The surface covered by this binder is a broad stretch of strands, helices and loops, rich in hydrophobic side chains and fringed with charged ones. It belongs to an extradiol ring-cleavage dioxygenase class III enzyme subunit B domain-containing protein from Obtectomera. The starting design, a 71-residue minibinder, laid several of its own strands along it, backbone to backbone.

Target sequence: MKLGDPVLAARIHEAFKNAGIESRLDDQRGWDHGVFIPMMLINPKADIPIIQISILKNQNASQHYEIGRVLYQFRKEGVAIFGSGFSYHNEEGFQRAKRENDKIIENTDFDNFLNEVCTGDEESRKKIVFWEQEKGAYESHPLGEADHLMPLIANAGAGGTGRGRKIFESVYAQKFKISGFIWD

Starting binder: QRRSESKPIYVVGDLELLNRIRVIDDDGEKILRVPTLDDDETIEFPVRRIIVIFALDDDDSSSEFVEITYR

Predicted starting complex, target first:
Amino acid sequence: MKLGDPVLAARIHEAFKNAGIESRLDDQRGWDHGVFIPMMLINPKADIPIIQISILKNQNASQHYEIGRVLYQFRKEGVAIFGSGFSYHNEEGFQRAKRENDKIIENTDFDNFLNEVCTGDEESRKKIVFWEQEKGAYESHPLGEADHLMPLIANAGAGGTGRGRKIFESVYAQKFKISGFIWD
Amino acid sequence: QRRSESKPIYVVGDLELLNRIRVIDDDGEKILRVPTLDDDETIEFPVRRIIVIFALDDDDSSSEFVEITYR
Repeated sequence: MKLGDPVLAARIHEAFKNAGIESRLDDQRGWDHGVFIPMMLINPKADIPIIQISILKNQNASQHYEIGRVLYQFRKEGVAIFGSGFSYHNEEGFQRAKRENDKIIENTDFDNFLNEVCTGDEESRKKIVFWEQEKGAYESHPLGEADHLMPLIANAGAGGTGRGRKIFESVYAQKFKISGFIWD
Repeated sequence: QRRSESKPIYVVGDLELLNRIRVIDDDGEKILRVPTLDDDETIEFPVRRIIVIFALDDDDSSSEFVEITYR
């Protein structure tokens, strides 16, 4: 059991198929450096198989939440589910912040929404799929550019009946709250 | 018998933070150790496999499919 787990990958593929989520297995694509380097820091021995799962380009929140619900079953088998992204990601906002000296937090409303639903019970957490209706949503994740948010929605979907907990918080560029979460 | 489920994690890819999340060996079992906002607390659970969810920003990718890469 060295680099891959084709049996687990096939089981994940079948689980997606049974849930009506179209997926494809790929044993030829190399690891993205944005995945490989963090995984080597977390596990320097490199002796735990990794499966990369892409998001959908359509950025449909309900479908990404459902991806997480399908993956939930693998939690019982020692399969960790790791998502990476900025909970605020707006490149125009980042570029503007480089030229400004004020320290006014700009994303409090949307960060509060994420904190509320991501640390709530399962019923509250499901509200994350309606993120586009929330104040400041598109300032935090511009329309069509919510690729950093979709991994959060998928991981929330894998949360099951437990509550989530906030495990990371920072203020990026002195203007943007960045949050991280784990679910029981 | 004991049930110890993995716990989904969403964090930013900050290298300093990622150095604090670590797989350890405990008597032949691999454990993922995750810090919290409480300096005195660590969340731990068994880990045998890792699924990483990320965006593929590649014009050649199918926009309608989840790609499952396993090498």

Every structure and effect described here was computed, and none was measured. Each variant was made from the best design so far, called the parent, and compared with it. Substitutions are always in the binder.

## Positions 48 and 70

With lysine in place of Arg48 and asparagine in place of Tyr70, predicted affinity was essentially unchanged. Lys48 kept the backbone hydrogen bond to the target's Gly78. Asn70 gave up packing against target residues 25 to 27, but touched Gly4 and hydrogen-bonded to the backbone of Asp5, perhaps an even trade. The starting design remained the parent.

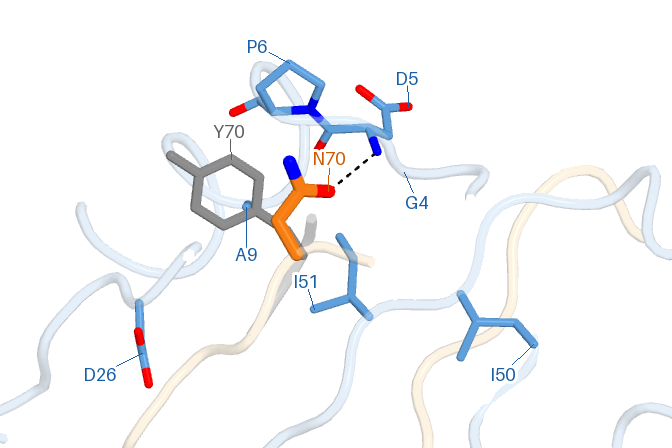
Asparagine in place of Tyr70 near the target's Gly4, Asp5, Pro6 and Asp26, with the old side chain gray, the new one orange and target residues blue. Only one of the repeated predictions is pictured each time, with dashes for its possible hydrogen bonds; the discussion ignores those that don't recur across predictions.

## Positions 15 and 71

Tyrosine in place of Leu15, with lysine in place of Arg71, was neither favored nor disfavored by the calculation. Tyr15 rested on the target's Leu41, as leucine had. At the binder's tip, Lys71 exchanged contacts with target Gly4 and Trp31 for one with Asp27. Neither was kept.

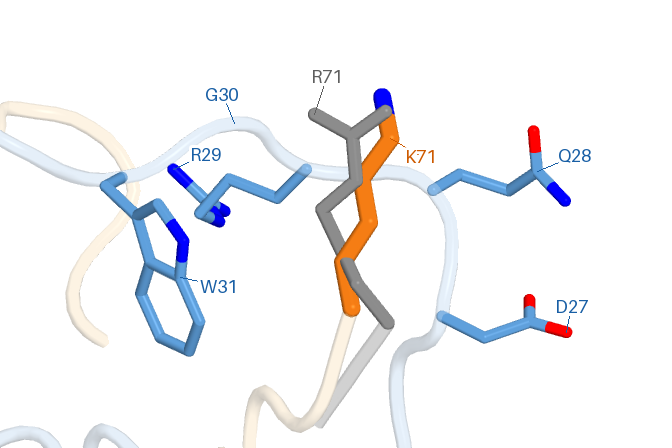
Lysine in place of Arg71, with target residues Asp27 through Trp31.

## Position 64

Lysine in place of Glu64 left predicted binding about level and was set aside. Both side chains only grazed the target's Glu22 and Leu56, which probably explains why reversing the charge mattered so little.

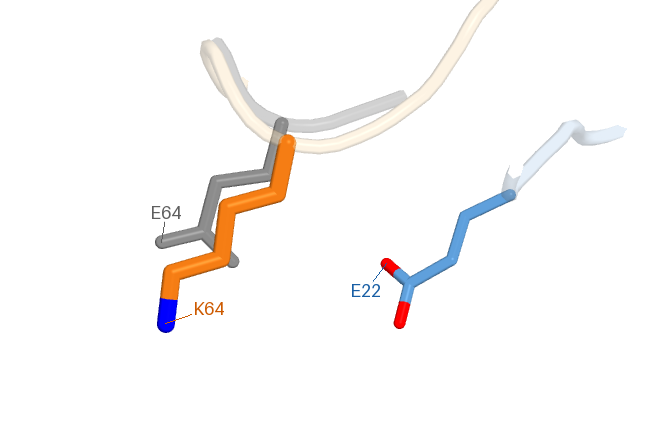
Lysine in place of Glu64, with the target's Glu22.

## Positions 45 and 51

Leucine in place of Phe45 and glutamate in place of Ile51 were together predicted to impair binding, and were discarded. Position 45 hardly reached the target in either form. Binder Ile51, however, sat on a strand among the target's Ile12, Ile53, Leu71 and Val79. Glutamate kept the backbone hydrogen bonds but lost Ile12 and Leu71. Burying a charge in such oily surroundings is the likely cost, although Leu45 may have contributed.

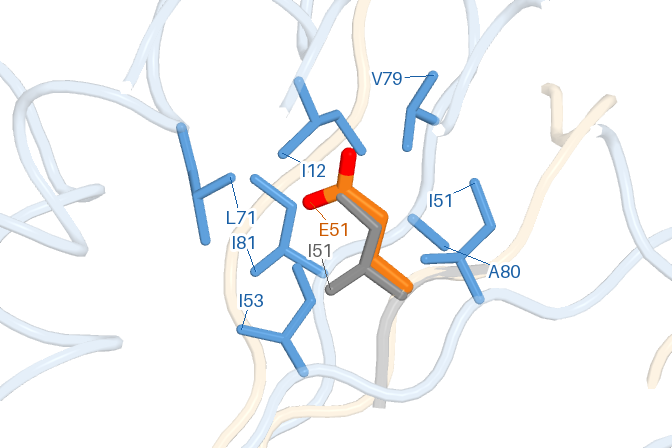
Glutamate in place of Ile51, among the target's Ile12, Ile53, Leu71 and Val79.

## Position 63

Predicted affinity held steady with glutamate in place of Ser63, and the parent stayed. This loop residue kept its backbone hydrogen bond to the target's Lys57, but stopped packing against it and formed no salt bridge despite the opposite charges.

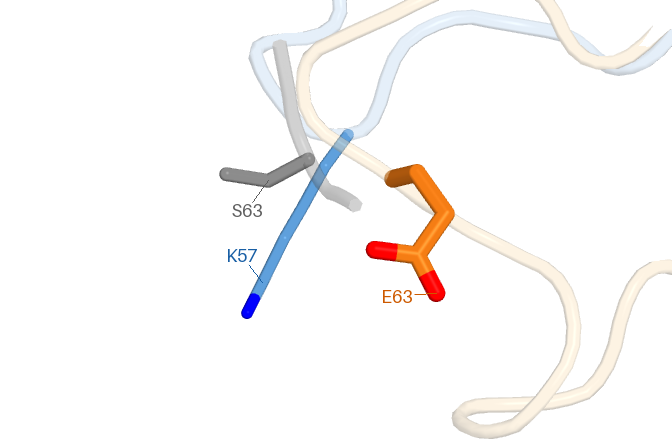
Glutamate in place of Ser63, beside the target's Lys57.

## Position 10

Phenylalanine in place of Tyr10 was predicted to improve binding, and this variant became the parent. On the binder's first strand, tyrosine had packed against the target's Gly83, Gly85, Pro151, Leu152 and Trp183, its hydroxyl hydrogen-bonding to the backbone of Gly85, Phe86, Ser87 and His148. Phenylalanine lost those bonds, kept the packing and added Phe86. A buried hydroxyl must shed its water and find room, and here the bonds may not have repaid that cost.

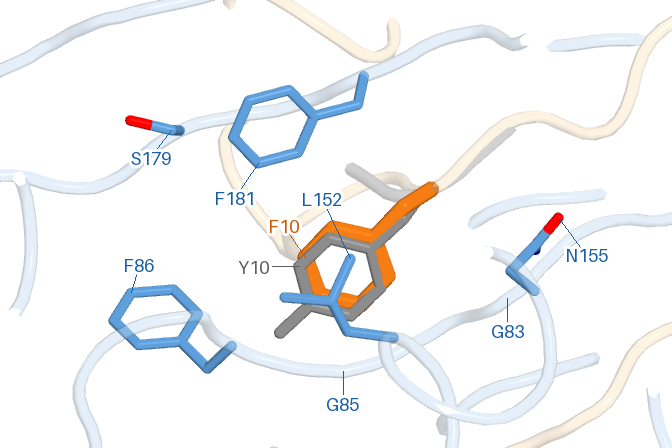
Phenylalanine in place of Tyr10, with the target's Gly83, Gly85, Phe86, Leu152 and Phe181.

## Positions 13 and 17

Predicted affinity increased with glutamate in place of Gly13 and methionine in place of Leu17. Glycine had offered almost no contact, whereas Glu13 reached from its loop to hydrogen-bond with the target's His33 and pack on Ile37. In the adjoining binder helix, the longer, flexible Met17 kept leucine's contact with target Phe168 and added Ile167 and Gly180. Either could account for the gain, and both passed into the new parent.

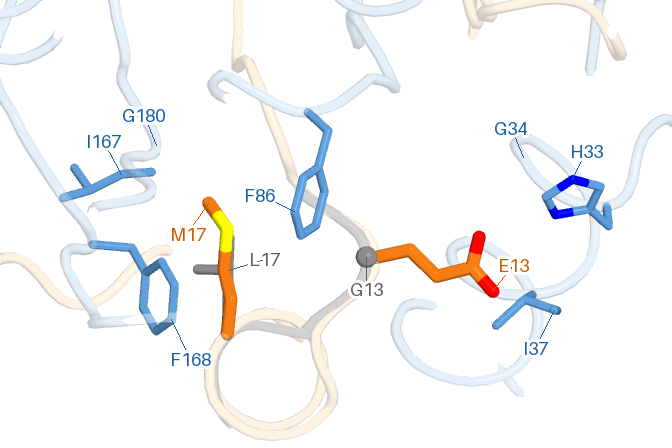
Glutamate in place of Gly13 and methionine in place of Leu17, with the target's His33, Ile37, Ile167, Phe168 and Gly180.

## Positions 55 and 69

Isoleucine in place of Ala55 and lysine in place of Thr69 had no clear predicted effect and were not retained. The bulkier Ile55 added packing on the target's Ile55, Asp147 and Pro151 but lost a backbone hydrogen bond to Ser84, possibly canceling any benefit. Lys69 stayed paired with target Gln52 while shifting from Arg29 to Asp26.

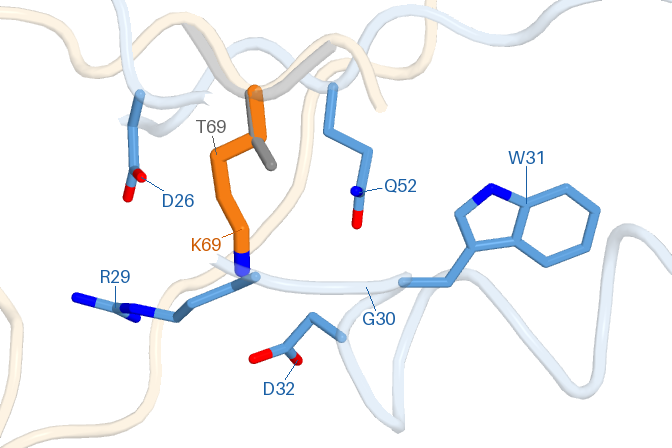
Lysine in place of Thr69, near the target's Asp26, Arg29 and Gln52.

## Position 51

Proline in place of Ile51 barely moved predicted affinity, so isoleucine stayed. Proline lacks a backbone NH, and the hydrogen bond to the target's Ala80 disappeared. It picked up target Ile81 but, like glutamate earlier, lost Ile12 and Leu71. That suggests the earlier penalty came from the charge or the accompanying Leu45, rather than from lost packing alone.

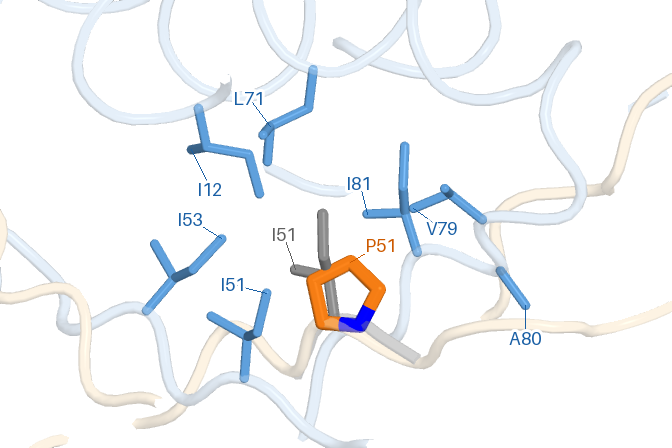
Proline in place of Ile51, with the target's Ile53, Val79, Ala80 and Ile81.

## Positions 11 and 12

The calculation showed no preference for isoleucine in place of Val11 combined with glutamine in place of Val12. Ile11 extended to the target's Pro38. Gln12 left target Phe168, touched Ile178 and hydrogen-bonded to Ser87 and the backbone of Ser179. Those bonds may merely have replaced ones to water. Both valines were kept.

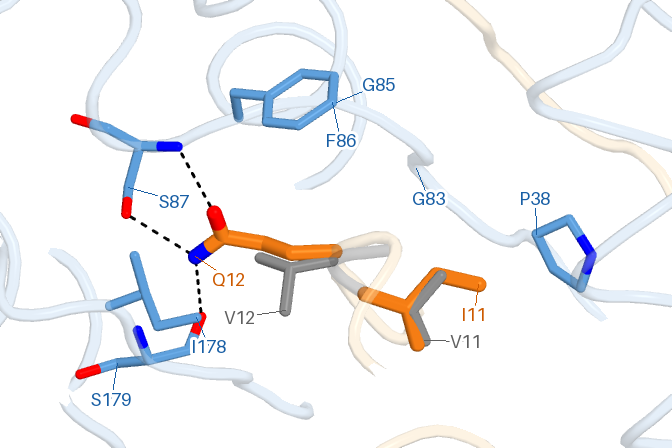
Isoleucine in place of Val11 and glutamine in place of Val12, with the target's Pro38, Phe86, Ser87, Ile178 and Ser179.

## Positions 22 and 66

Lysine in place of Arg22 and isoleucine in place of Val66 were expected to leave affinity much as it was, and were dropped. Lys22 preserved a hydrogen bond to the backbone of target Leu41. Ile66 added target Ile21 to a cluster including Phe16, Leu56 and Ile67, which valine apparently filled well enough.

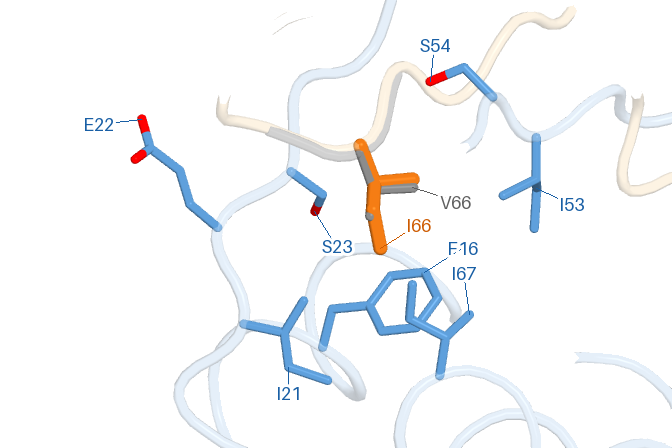
Isoleucine in place of Val66, near the target's Phe16, Ile21 and Ile67.

## Positions 9 and 62

Tyrosine in place of Ile9, with glutamate in place of Ser62, was disfavored by the calculation and rejected. Tyr9 kept isoleucine's backbone bonds and its packing on the target's Phe82 and Ile182, and Glu62 gained contact with Lys57, so their own contacts do not explain the result. Nearby, binder Phe10 lost target Trp183 and binder Val11 lost Ser84. The larger ring may have nudged this strand, though neither substitution was tested alone.

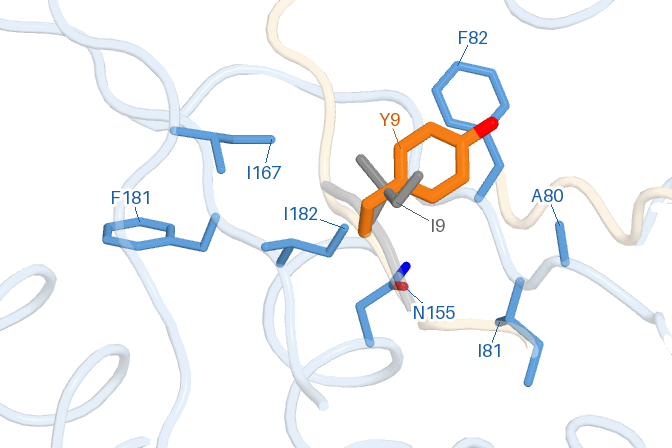
Tyrosine in place of Ile9, with the target's Ile81, Phe82, Asn155 and Ile182.

## Position 55

Glycine in place of Ala55 made little difference to predicted binding and was not adopted. The backbone bond to the target's Ser84 and the packing on His148 both vanished, suggesting that this loop position contributed little.

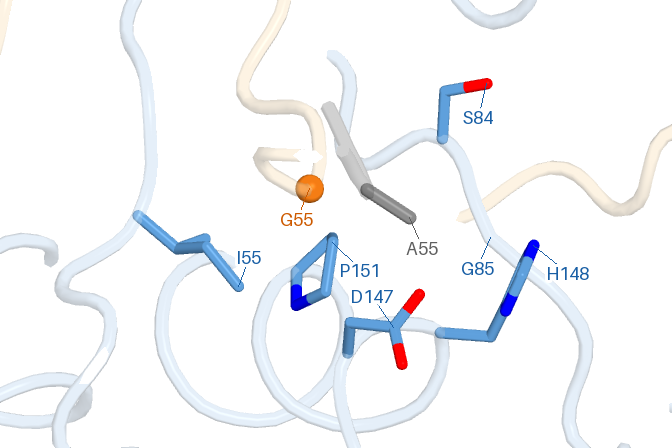
Glycine in place of Ala55, near the target's Ser84, Asp147, His148 and Pro151.

## Positions 22 and 30

With glutamine in place of Arg22 and arginine in place of Lys30, predicted affinity stayed near that of the parent, which was retained. Gln22 lost the bond to target Leu41. Arg30 traded packing on target Ile48 for a hydrogen bond to Asn43, but faced the same mixed charges as lysine: a salt bridge to Asp47 and a like charge at Lys45.

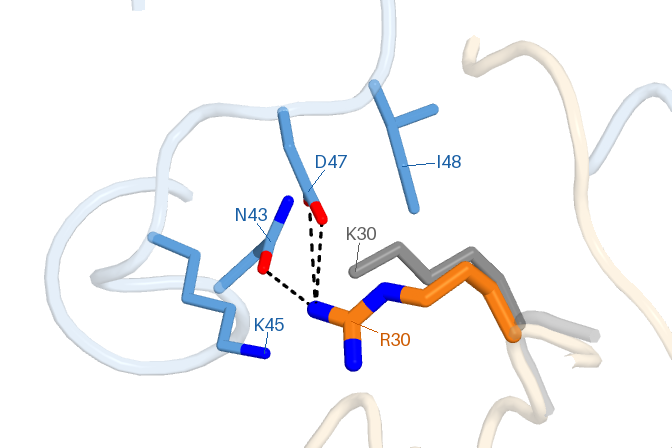
Arginine in place of Lys30, with the target's Asn43, Lys45, Asp47 and Ile48.

## Positions 14 and 55

Glutamate in place of Asp14, together with glycine in place of Ala55, was predicted neither to boost nor to diminish binding. The longer Glu14 moved from the target's Phe168 to Tyr172 and Ile178, and Gly55 again made only faint contact. Binder Glu13 swapped its His33 and Ile37 contacts for a backbone bond to target Gly85, hinting that its exact partners were not essential. Neither substitution was carried forward.

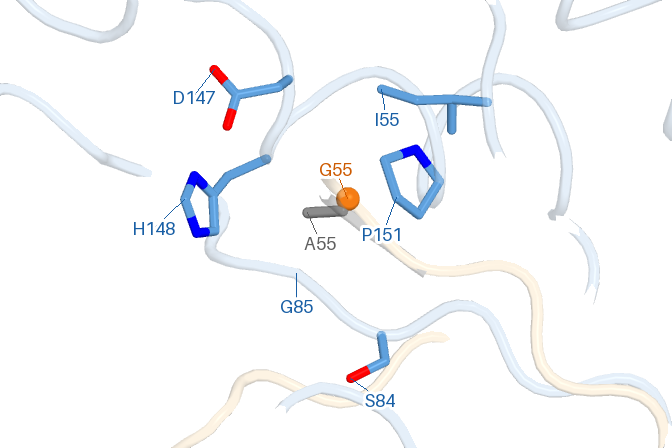
Glycine in place of Ala55, with the target's Ile55, Ser84, Asp147 and Pro151.

## Position 37

Methionine in place of Leu37 was neutral in the calculation, so leucine stayed. Both lay across the target strand bearing Lys166, Ile167 and Glu169. Methionine also reached Phe168, but seemingly either hydrophobic chain sufficed.

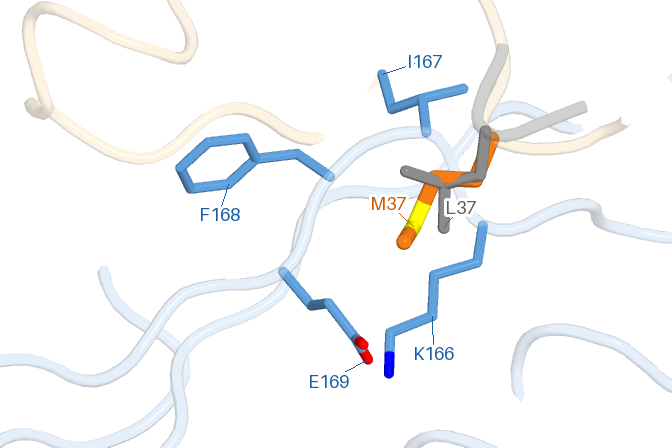
Methionine in place of Leu37, along target residues Lys166 through Glu169.

## Positions 22 and 43

Predicted affinity hardly shifted with tyrosine in place of Arg22 and valine in place of Ile43, and the parent stood. Tyr22 lost the bond to target Leu41, as glutamine had, so that bond looked dispensable. Val43, one carbon smaller than isoleucine, still packed on the target's Ile182.

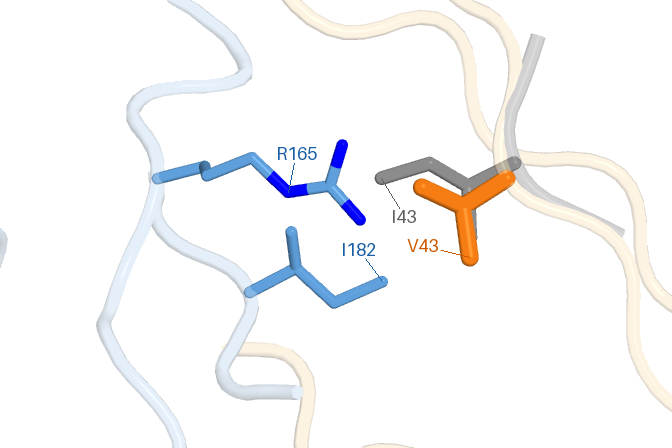
Valine in place of Ile43, with the target's Arg165 and Ile182.

## Position 11

Leucine in place of Val11 brought no clear change in predicted binding and was not kept. It traded the target's Ser84 for Ile42 while holding the packing on Phe82 and the backbone bonds to Gly83 and Gly85. Valine, isoleucine and leucine all preserved those contacts, which probably explains the tolerance.

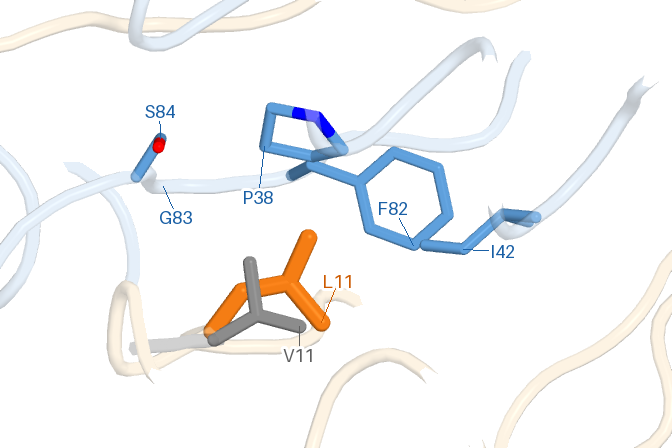
Leucine in place of Val11, with the target's Pro38, Ile42, Phe82, Gly83 and Ser84.

## The best design and what the target wants

The best design carried phenylalanine in place of Tyr10, glutamate in place of Gly13 and methionine in place of Leu17. It was favored over the start by the calculation, and its interface was modelled with confidence.

Final binder: QRRSESKPIFVVEDLEMLNRIRVIDDDGEKILRVPTLDDDETIEFPVRRIIVIFALDDDDSSSEFVEITYR

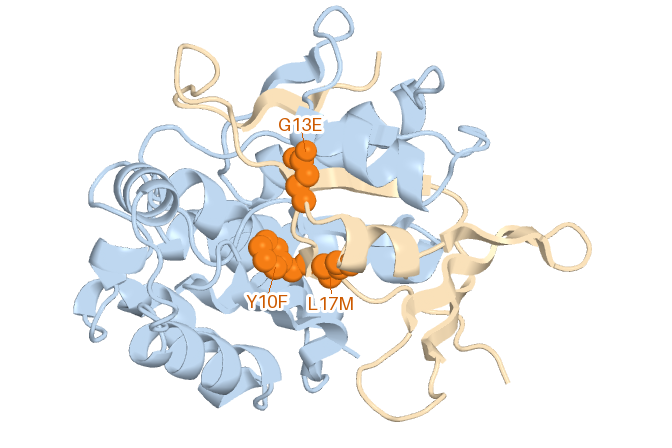
The final complex, with the target pale blue, the binder pale orange and the side chains that differ from the start as orange spheres.

In the models, binder residues 9 to 11, 49 to 53 and 66 to 70 carried the interface, pairing with the target's backbone and setting hydrophobic side chains against it. The predictions favor phenylalanine over tyrosine at binder position 10, near target Phe86 and Leu152. They also favor, as a pair, glutamate at 13 reaching toward target His33 and methionine at 17 lying on Ile167 and Phe168.

Aliphatic side chains suited binder positions 11, 37, 43 and 66, with some freedom in size, while 22, 55, 63 and 64 accepted varied replacements without predicted gain. The predictions favor keeping position 51 nonpolar and isoleucine at 9. Glutamate at 51 and tyrosine at 9 are the choices to avoid, with the caveat that each was tested only alongside a second substitution.